The target is a DUF4252 domain-containing protein from Bacteroidota: MRLVSVIILIGFFATSQGQLYVLKDHRPDSNEHYQQLFDSLPEMCDSFYITFLKKDLGGMKKFVPQVKYLRATFDTMSIEYREDQVIYRQQMILRNLQKDYRKILKNSEKSKLKLKRIERGKTQYNFGKDDDNNRYCYVTVNCKRRKHQYELKYLAILLNGSWFVGDELNFKEIVK

The starting binder is a 63-residue minibinder: MSEALRNLAAYFFSAIGGRREVIEKALAYLKAHPELKEELLEFAEEKFSKSELEAVKEIIASQ

Computed backbone of the complex, before any changes:
């Protein structure tokens, strides 16, 4: 089975690319004060879908793992462990999520698609578990607008009892 | 697979090892769809690990 530790793999590579040189704001998790926690996957998916339709770029941060949850994906007993690695990882997750969403918003404007008018269809869940027994789920939401079909896709991650959006946000028209 | 069964599976996947509140949400959804119990177990047998399947059975039995 070749896809087991997607979260760990993505996190290791992302943090190694610039972690030590870009952490200027040493305040940990400034956005944790306003995050809503989701203990059930369907509830997180429902809330995320609403945020997605509202074009609420800032609202994406409530779906990003808080530092205390994200720490579970690090070897905190390693001599090389640094707390700012976790903070950097969280910031990169948020930045990537907002970057993906911003691209989706720009593409919808180019195609004259009004996201608020999209009709939600079926949600598909592809459940999984990584090597550290962290549960995850690739979520696909089928959507439509008039005669056009779309898929909203993302990776959901369960960390210490709470569901988050971790990566791979994508929105694409399904041709035929 | 029906949308109700997909959501039921997702509620139970979330409830494995979870707090009472999340277990109660999964059981409430099952109560609203009692006809799907056997399909949920078949799905879990196919798609969940053995330990996850046993946890689902324990949650159902706790009602």
């Amino acid at each position: 089975m070749r896809l087991v530790s997607v979260i760990i793999l993505i996190g290791f590579f992302a943090t190694s690319q610039g972690q030590l040189y870009v952490l200027k704001d040493h305040r940990p998790d400034s956005n944790e004060h306003y995050q809503q926690l989701f203990d059930s996957l369907p509830e997180m998916c429902d809330s995320f879908y609403i945020t997605f339709l509202k074009k609420d770029l800032g609202g994406m941060k409530k779906f990003v793992p808080q530092v205390k949850y994200l720490r579970a994906t690090f070897d905190t007993m390693s001599i090389e462990y640094r707390e700012d690695q976790v903070i950097y990882r969280q910031q990169m997750i948020l930045r990537n999520l907002q970057k993906d969403y911003r691209k989706i918003l720009k593409n919808s404007e180019k195609s004259k698609l009004k996201l608020k008018r999209i009709e939600r269809g079926k949600t598909q869940y592809n459940f999984g578990k990584d090597d550290d027994n962290n549960r995850y789920c690739y979520v696909t939401v089928n959507c439509k607008r008039r005669k056009h079909q779309y898929e909203l896709k993302y990776l959901a991650i369960l960390l210490n009892g709470s569901w988050f959006v971790g990566d791979e946000l994508n929105f694409k028209e399904i041709v035929k | 697979m029906s949308e109700a069964l997909r959501n039921l599976a997702a509620y139970f996947f979330s409830a494995i090892g979870g707090r009472r509140e999340v277990i109660e949400k999964a059981l409430a959804y099952l109560k609203a769809h009692p006809e799907l119990k056997e399909e949920l177990l078949e799905f879990a047998e196919e798609k969940f690990s053995k330990s996850e399947l046993e946890a689902v059975k324990e949650i159902i039995a706790s009602q």

The site spans a stretch of loop and helix from the target's Asp39 to Glu43, a strand running through Lys122, Tyr125 and Phe127, and nearby Arg135 and Trp163. The binder meets it mainly with its first helix. Every structure and outcome here is computed, and none is measured in an assay. Each round makes one or two swaps in the parent, the best design so far.

## Round 1: position 10

Is the alanine 10 to valine variant predicted to bind less well than the parent? Yes, far less well. The binder's Ala10 nestles among the target's Leu41, Pro42, Tyr125 and Phe127, and with valine no reliable bound arrangement emerges. The space probably cannot take a branched side chain, and alanine stays.

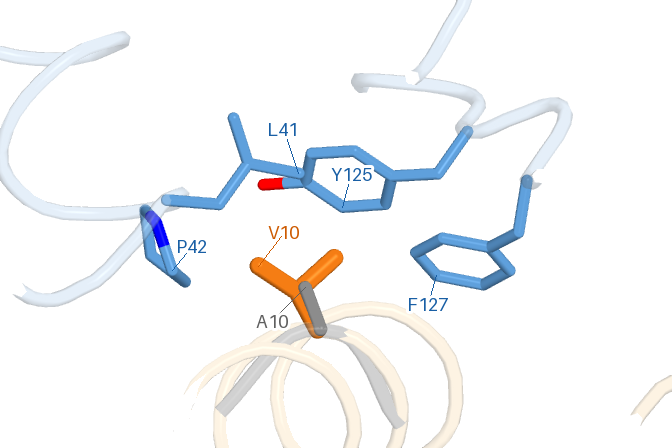
Alanine 10 to valine, overlaid on the parent's pose near Leu41, Pro42, Tyr125 and Phe127, with the old side chain gray, the new one orange and target residues blue. In every panel, a dashed line is a polar contact in that particular model; only those that persist from model to model count as bonds in the text.

## Round 2: position 25

Is the lysine 25 to valine variant a stronger or weaker binder than the parent? Much weaker, by prediction. From the binder's second helix, Lys25 forms salt bridges with the target's Asp39 and Glu43. Valine, short and uncharged, only grazes the target's Ser40. The lost charge pairing is the likely cause, and lysine is kept.

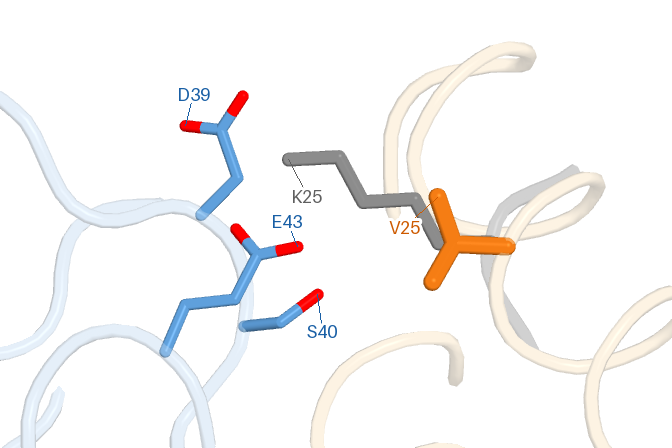
Lysine 25 to valine, with the target's Asp39, Ser40 and Glu43.

## Round 3: position 14

How would predicted binding shift if the binder took on serine 14 to glycine? It would weaken sharply. Ser14 rests against the target's Ser40 and hydrogen bonds to Trp163 and the Leu41 backbone. Glycine has no hydroxyl to offer and tends to loosen helices, which may be why the variant finds no convincing placement. The parent stands.

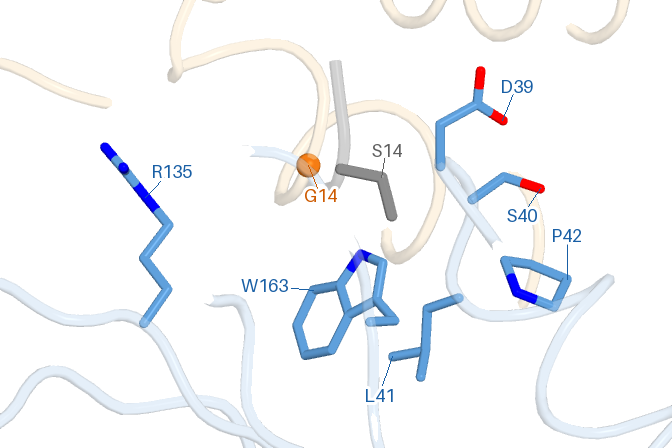
Serine 14 to glycine, with the target's Ser40, Leu41 and Trp163.

## Round 4: positions 13 and 23

With phenylalanine 13 to tyrosine and isoleucine 23 to lysine, is the binder expected to bind less well than the parent? No, it is expected to bind better. Tyr13 keeps phenylalanine's packing against the target's Phe127, Arg135 and Trp163, and adds hydrogen bonds to the backbone of Gly128 and Tyr136. Elsewhere, the binder's Glu46 and Ser49 gain hydrogen bonds with the target's Lys129 and Asp131.

Neither residue at position 23 makes lasting contact with the target. The new hydroxyl is thus a plausible explanation, though the swaps are not tested apart. Both carry forward in the new parent.

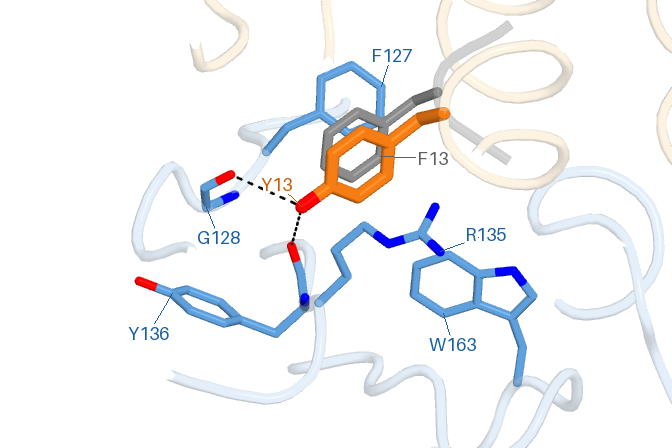
Phenylalanine 13 to tyrosine, with the target's Phe127, Gly128, Arg135, Tyr136 and Trp163.

## Round 5: position 14

On this parent, does serine 14 to glycine make a stronger or weaker binder? Weaker, in the prediction. This time the complex can be placed, but Gly14 merely brushes the target's Arg135, Leu158 and Trp163, and serine's hydrogen bonds are gone. The binder's Tyr13 also loses its bond to the target's Tyr136. A new salt bridge from the binder's Glu52 to the target's Lys129 apparently cannot compensate, so serine stays.

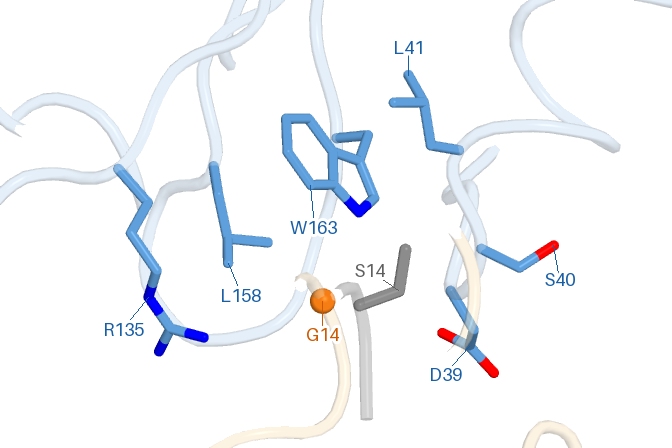
Serine 14 to glycine, with the target's Leu41, Arg135, Leu158 and Trp163.

## Round 6: position 6

What would arginine 6 to glutamine do to modelled binding? It would probably strengthen it. On the first helix, Arg6 lies against the target's Tyr125 but brings a positive charge close to Lys122. Neutral glutamine packs against the target's Gln124 and Tyr125 and hydrogen bonds to the Tyr125 backbone. Trading repulsion for a bond to the strand likely explains the gain, and this variant becomes the parent.

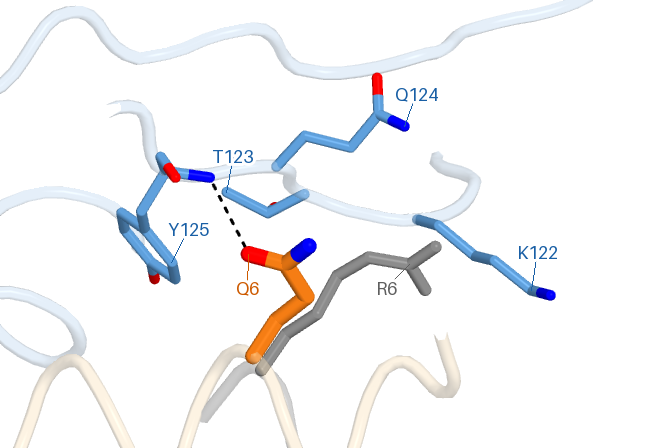
Arginine 6 to glutamine, with the target's Lys122, Gln124 and Tyr125.

## Round 7: position 25

Does the lysine 25 to glutamate variant bind less well than the parent in the model? Yes, by a wide margin. The salt bridges to the target's Asp39 and Glu43 give way to a negative charge beside Glu43, and the binder's Ser51 loses a hydrogen bond to the target's Asp131. As round 2 suggests, this acidic patch seems to need a positive partner. Lysine remains.

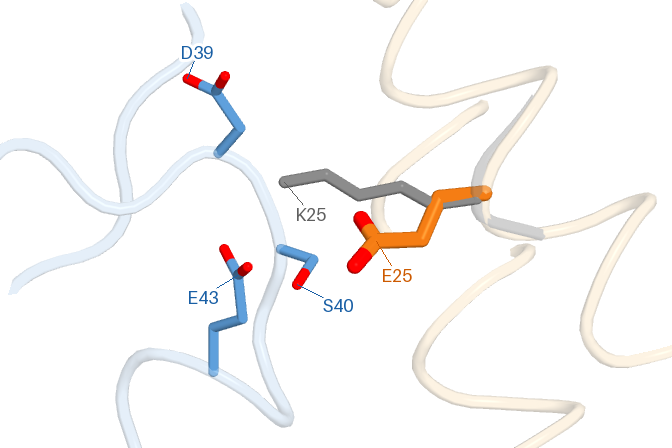
Lysine 25 to glutamate, with the target's Asp39, Ser40 and Glu43.

## Round 8: position 19

Is the arginine 19 to glutamine variant predicted to be a stronger or weaker binder? Neither, it is about on par with the parent. Arg19, in the loop after the first helix, leans on the target's Gln36, while glutamine makes no persistent contact. That touch seems to contribute little, and the parent is unchanged.

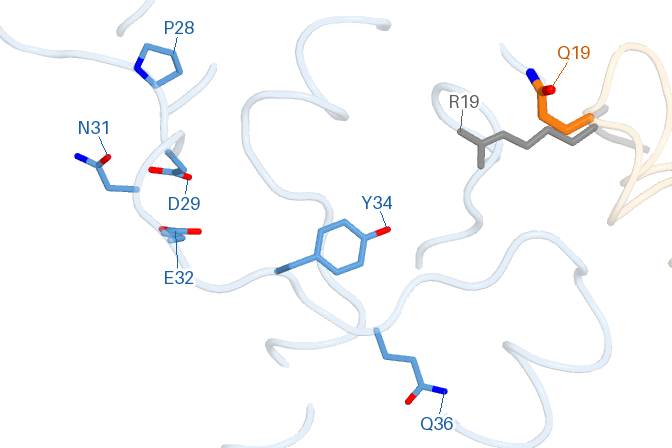
Arginine 19 to glutamine, with the target's Glu32, Tyr34 and Gln36.

## Round 9: positions 3 and 10

How would binding shift with glutamate 3 to isoleucine and alanine 10 to serine? It is predicted to weaken greatly. Ile3 touches the target's Lys122, as glutamate does. Ser10 keeps the target's Pro42 and Tyr125 but loses Leu41 and Phe127, and the binder's Ala9 also slips off Phe127. A hydroxyl may sit poorly in this nonpolar hollow, but the lost negative charge near Lys122 could matter too. Neither swap is kept.

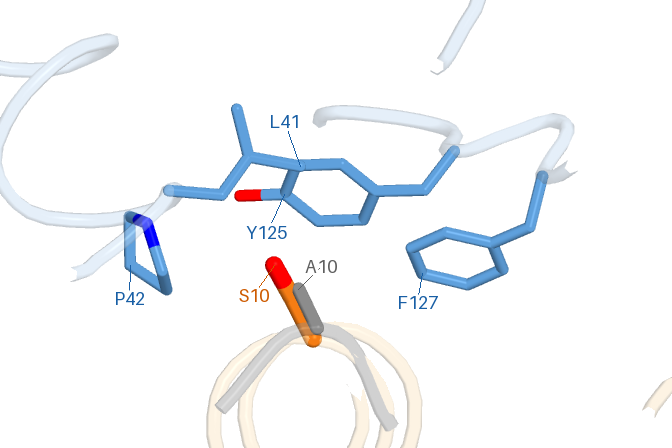
Alanine 10 to serine, with the target's Leu41, Pro42, Tyr125 and Phe127.

## Round 10: positions 3 and 52

Do glutamate 3 to aspartate and glutamate 52 to glutamine leave the binder binding less well? No, just about as well, according to the model. Asp3 preserves both the charge and the contact with the target's Lys122. On the fourth helix, Gln52 removes a like charge near the target's Asp131 and hydrogen bonds to the Gly128 backbone. The contacts do not explain why this brings no gain. The parent stays.

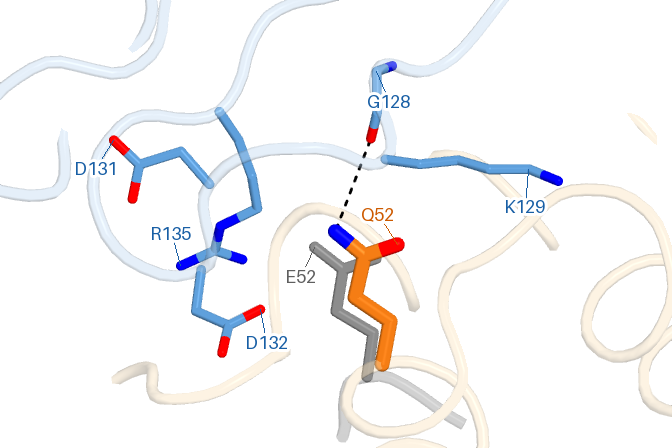
Glutamate 52 to glutamine, with the target's Gly128, Lys129 and Asp131.

## Round 11: position 13

Is the tyrosine 13 to alanine variant stronger or weaker than the parent? Its computed binding is far weaker. Ala13 reaches only the target's Phe127, giving up Arg135, Trp163 and the bond to Gly128. The binder's Ala9 and Ala10 also lose the target's Phe127, and Ile16 loses its backbone bond to Arg135. The ring appears to seat this whole stretch of the binder, and tyrosine is retained.

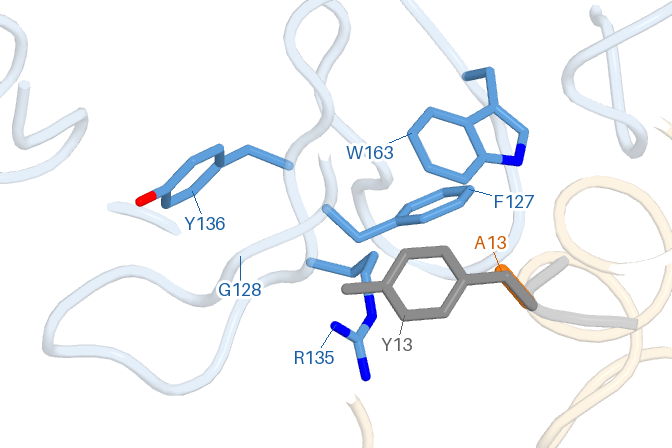
Tyrosine 13 to alanine, with the target's Phe127, Gly128, Arg135 and Trp163.

## Round 12: positions 6 and 7

How would predicted binding respond to glutamine 6 to asparagine and asparagine 7 to glutamate? It would fall steeply. The shorter Asn6 bonds to the target's backbone at Thr123 instead of Tyr125 and leaves Gln124. Glu7 still hydrogen bonds to the target's Tyr125 but adds a charge. The binder's Ala10 loses the target's Leu41, and Ser49 and Ser51 let go of Asp131. The binder may have shifted, but neither swap can be singled out, and both are dropped.

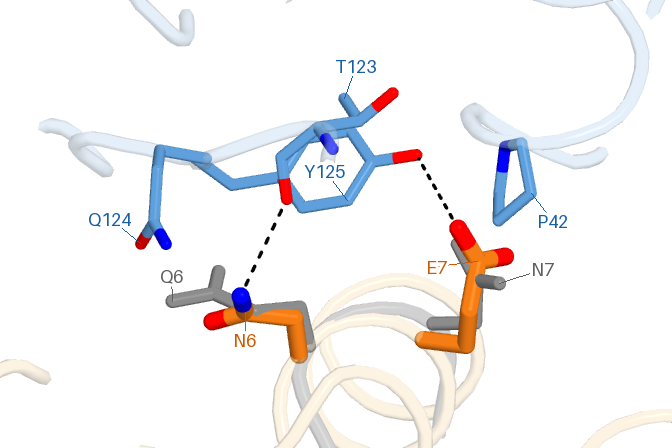
Glutamine 6 to asparagine and asparagine 7 to glutamate, with the target's Thr123, Gln124 and Tyr125.

## Round 13: positions 13 and 19

Is a variant with tyrosine 13 to methionine and arginine 19 to lysine expected to bind less well than the parent? Yes, much less well. Met13 still touches the target's Phe127, Arg135 and Trp163, but the hydrogen bonds to Gly128 and Arg135 vanish. Lys19 leaves the target's Gln36, a loss that is tolerated in round 8. Suspicion therefore falls on methionine, which has neither ring nor hydroxyl, though the swaps are not separated. The parent holds.

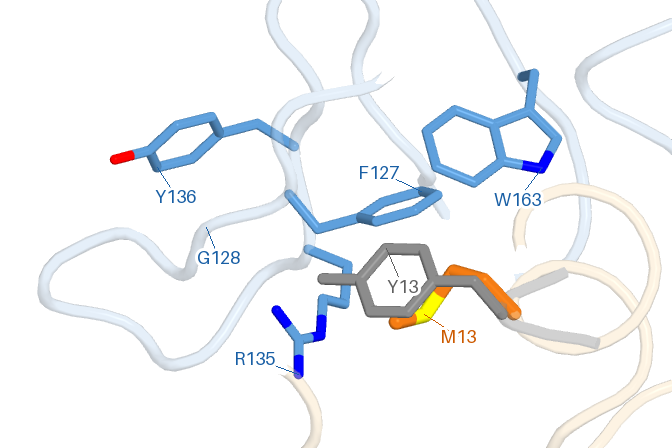
Tyrosine 13 to methionine, with the target's Phe127, Gly128, Arg135 and Trp163.

## Round 14: positions 3 and 13

Do glutamate 3 to aspartate and tyrosine 13 to aspartate give a stronger or weaker binder? A far weaker one is predicted. No dependable complex emerges, so contacts cannot be compared. Asp3 appears in round 10 without evident harm, which points toward Asp13, a small charged group where a ring lay against the target's Phe127 and Trp163. Neither swap carries forward.

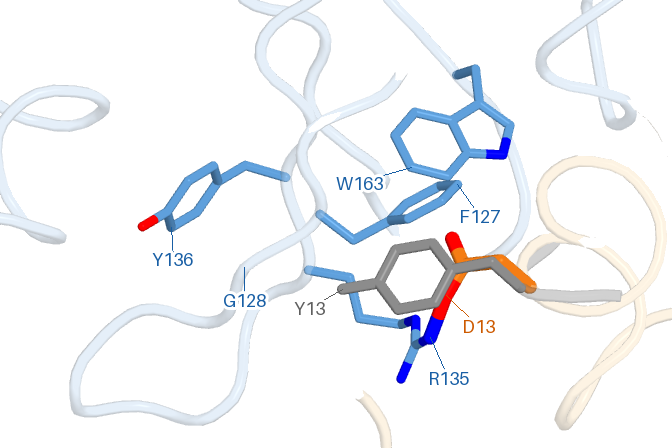
Tyrosine 13 to aspartate, with the target's Phe127, Arg135 and Trp163.

## Round 15: position 13

How would modelled binding shift with tyrosine 13 to histidine? It would likely weaken. His13 keeps the packing against the target's Phe127, Arg135 and Trp163 and the backbone bond to Arg135. It misses Gly128, however, and the binder's Ala9 and Ala10 lose Phe127. The drop is milder than with alanine, suggesting that a smaller ring does part of the job. Tyrosine stays.

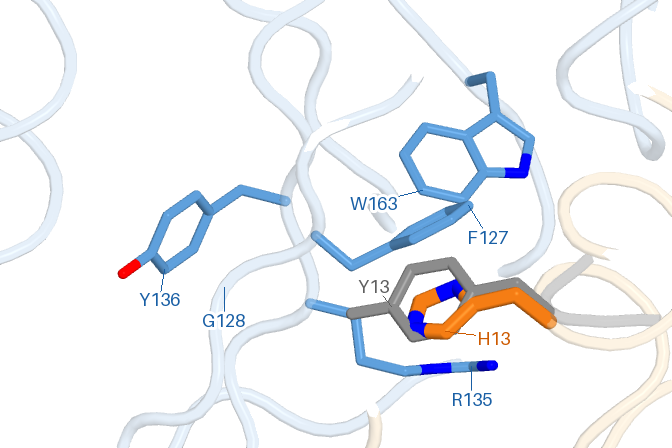
Tyrosine 13 to histidine, with the target's Phe127, Gly128, Arg135 and Trp163.

## Round 16: positions 3 and 25

With glutamate 3 to asparagine and lysine 25 to tyrosine, is binding predicted to be poorer than the parent's? Yes, far poorer. Asn3 still meets the target's Lys122, but Tyr25 makes no stable contact, forfeiting the salt bridges to Asp39 and Glu43. The binder's Asn7 also loses its bond to the target's Tyr125. This fits the other swaps of Lys25, although Asn3 may contribute. Both are discarded.

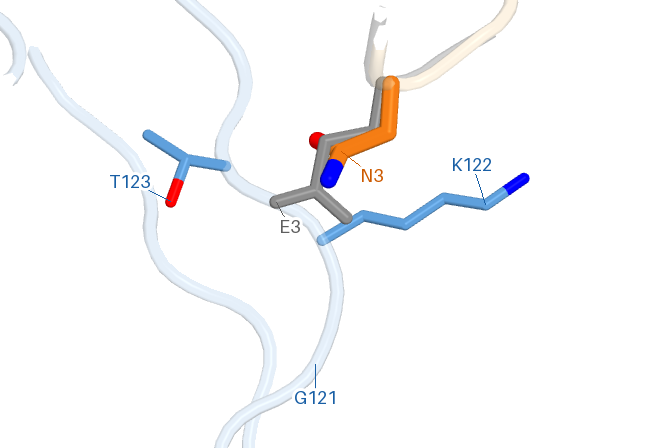
Glutamate 3 to asparagine, with the target's Gly121, Lys122 and Thr123.

## What this target wants

The best design is the parent from round 6: MSEALQNLAAYFYSAIGGRREVKEKALAYLKAHPELKEELLEFAEEKFSKSELEAVKEIIASQ

It carries arginine 6 to glutamine, phenylalanine 13 to tyrosine and isoleucine 23 to lysine. It is predicted to bind far better than the starting design, with a confidently modelled interface.

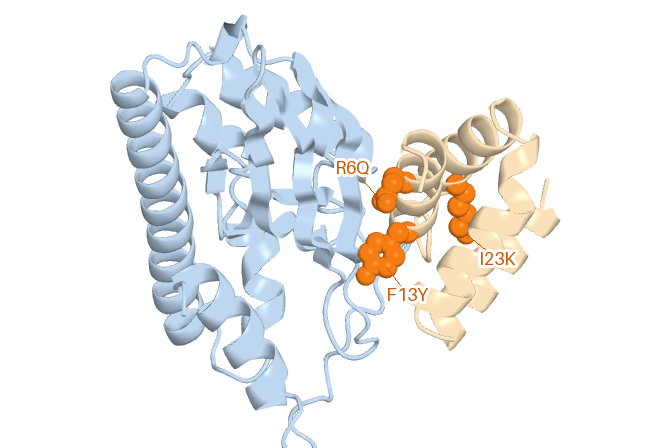
The whole final complex, with the target pale blue, the binder pale orange and side chains that differ from the start as orange spheres.

The predictions favor a first helix with a small, nonpolar alanine at position 10, tucked among the target's Leu41, Pro42, Tyr125 and Phe127. Position 13 does best with an aromatic ring against the target's Phe127, Arg135 and Trp163, especially tyrosine, which also reaches the Gly128 backbone. Serine suits position 14, bonding to the target's Leu41 and Trp163, and neutral glutamine suits position 6, bonding along the strand. On the second helix, position 25 calls for lysine's positive charge facing the target's Asp39 and Glu43.

Binder positions 19 and 52 seem more forgiving, as does the choice of acid at position 3. The predictions argue against extra bulk at 10, losing the ring at 13, glycine at 14, a positive charge at 6 beside the target's Lys122, and a neutral or acidic side chain at 25.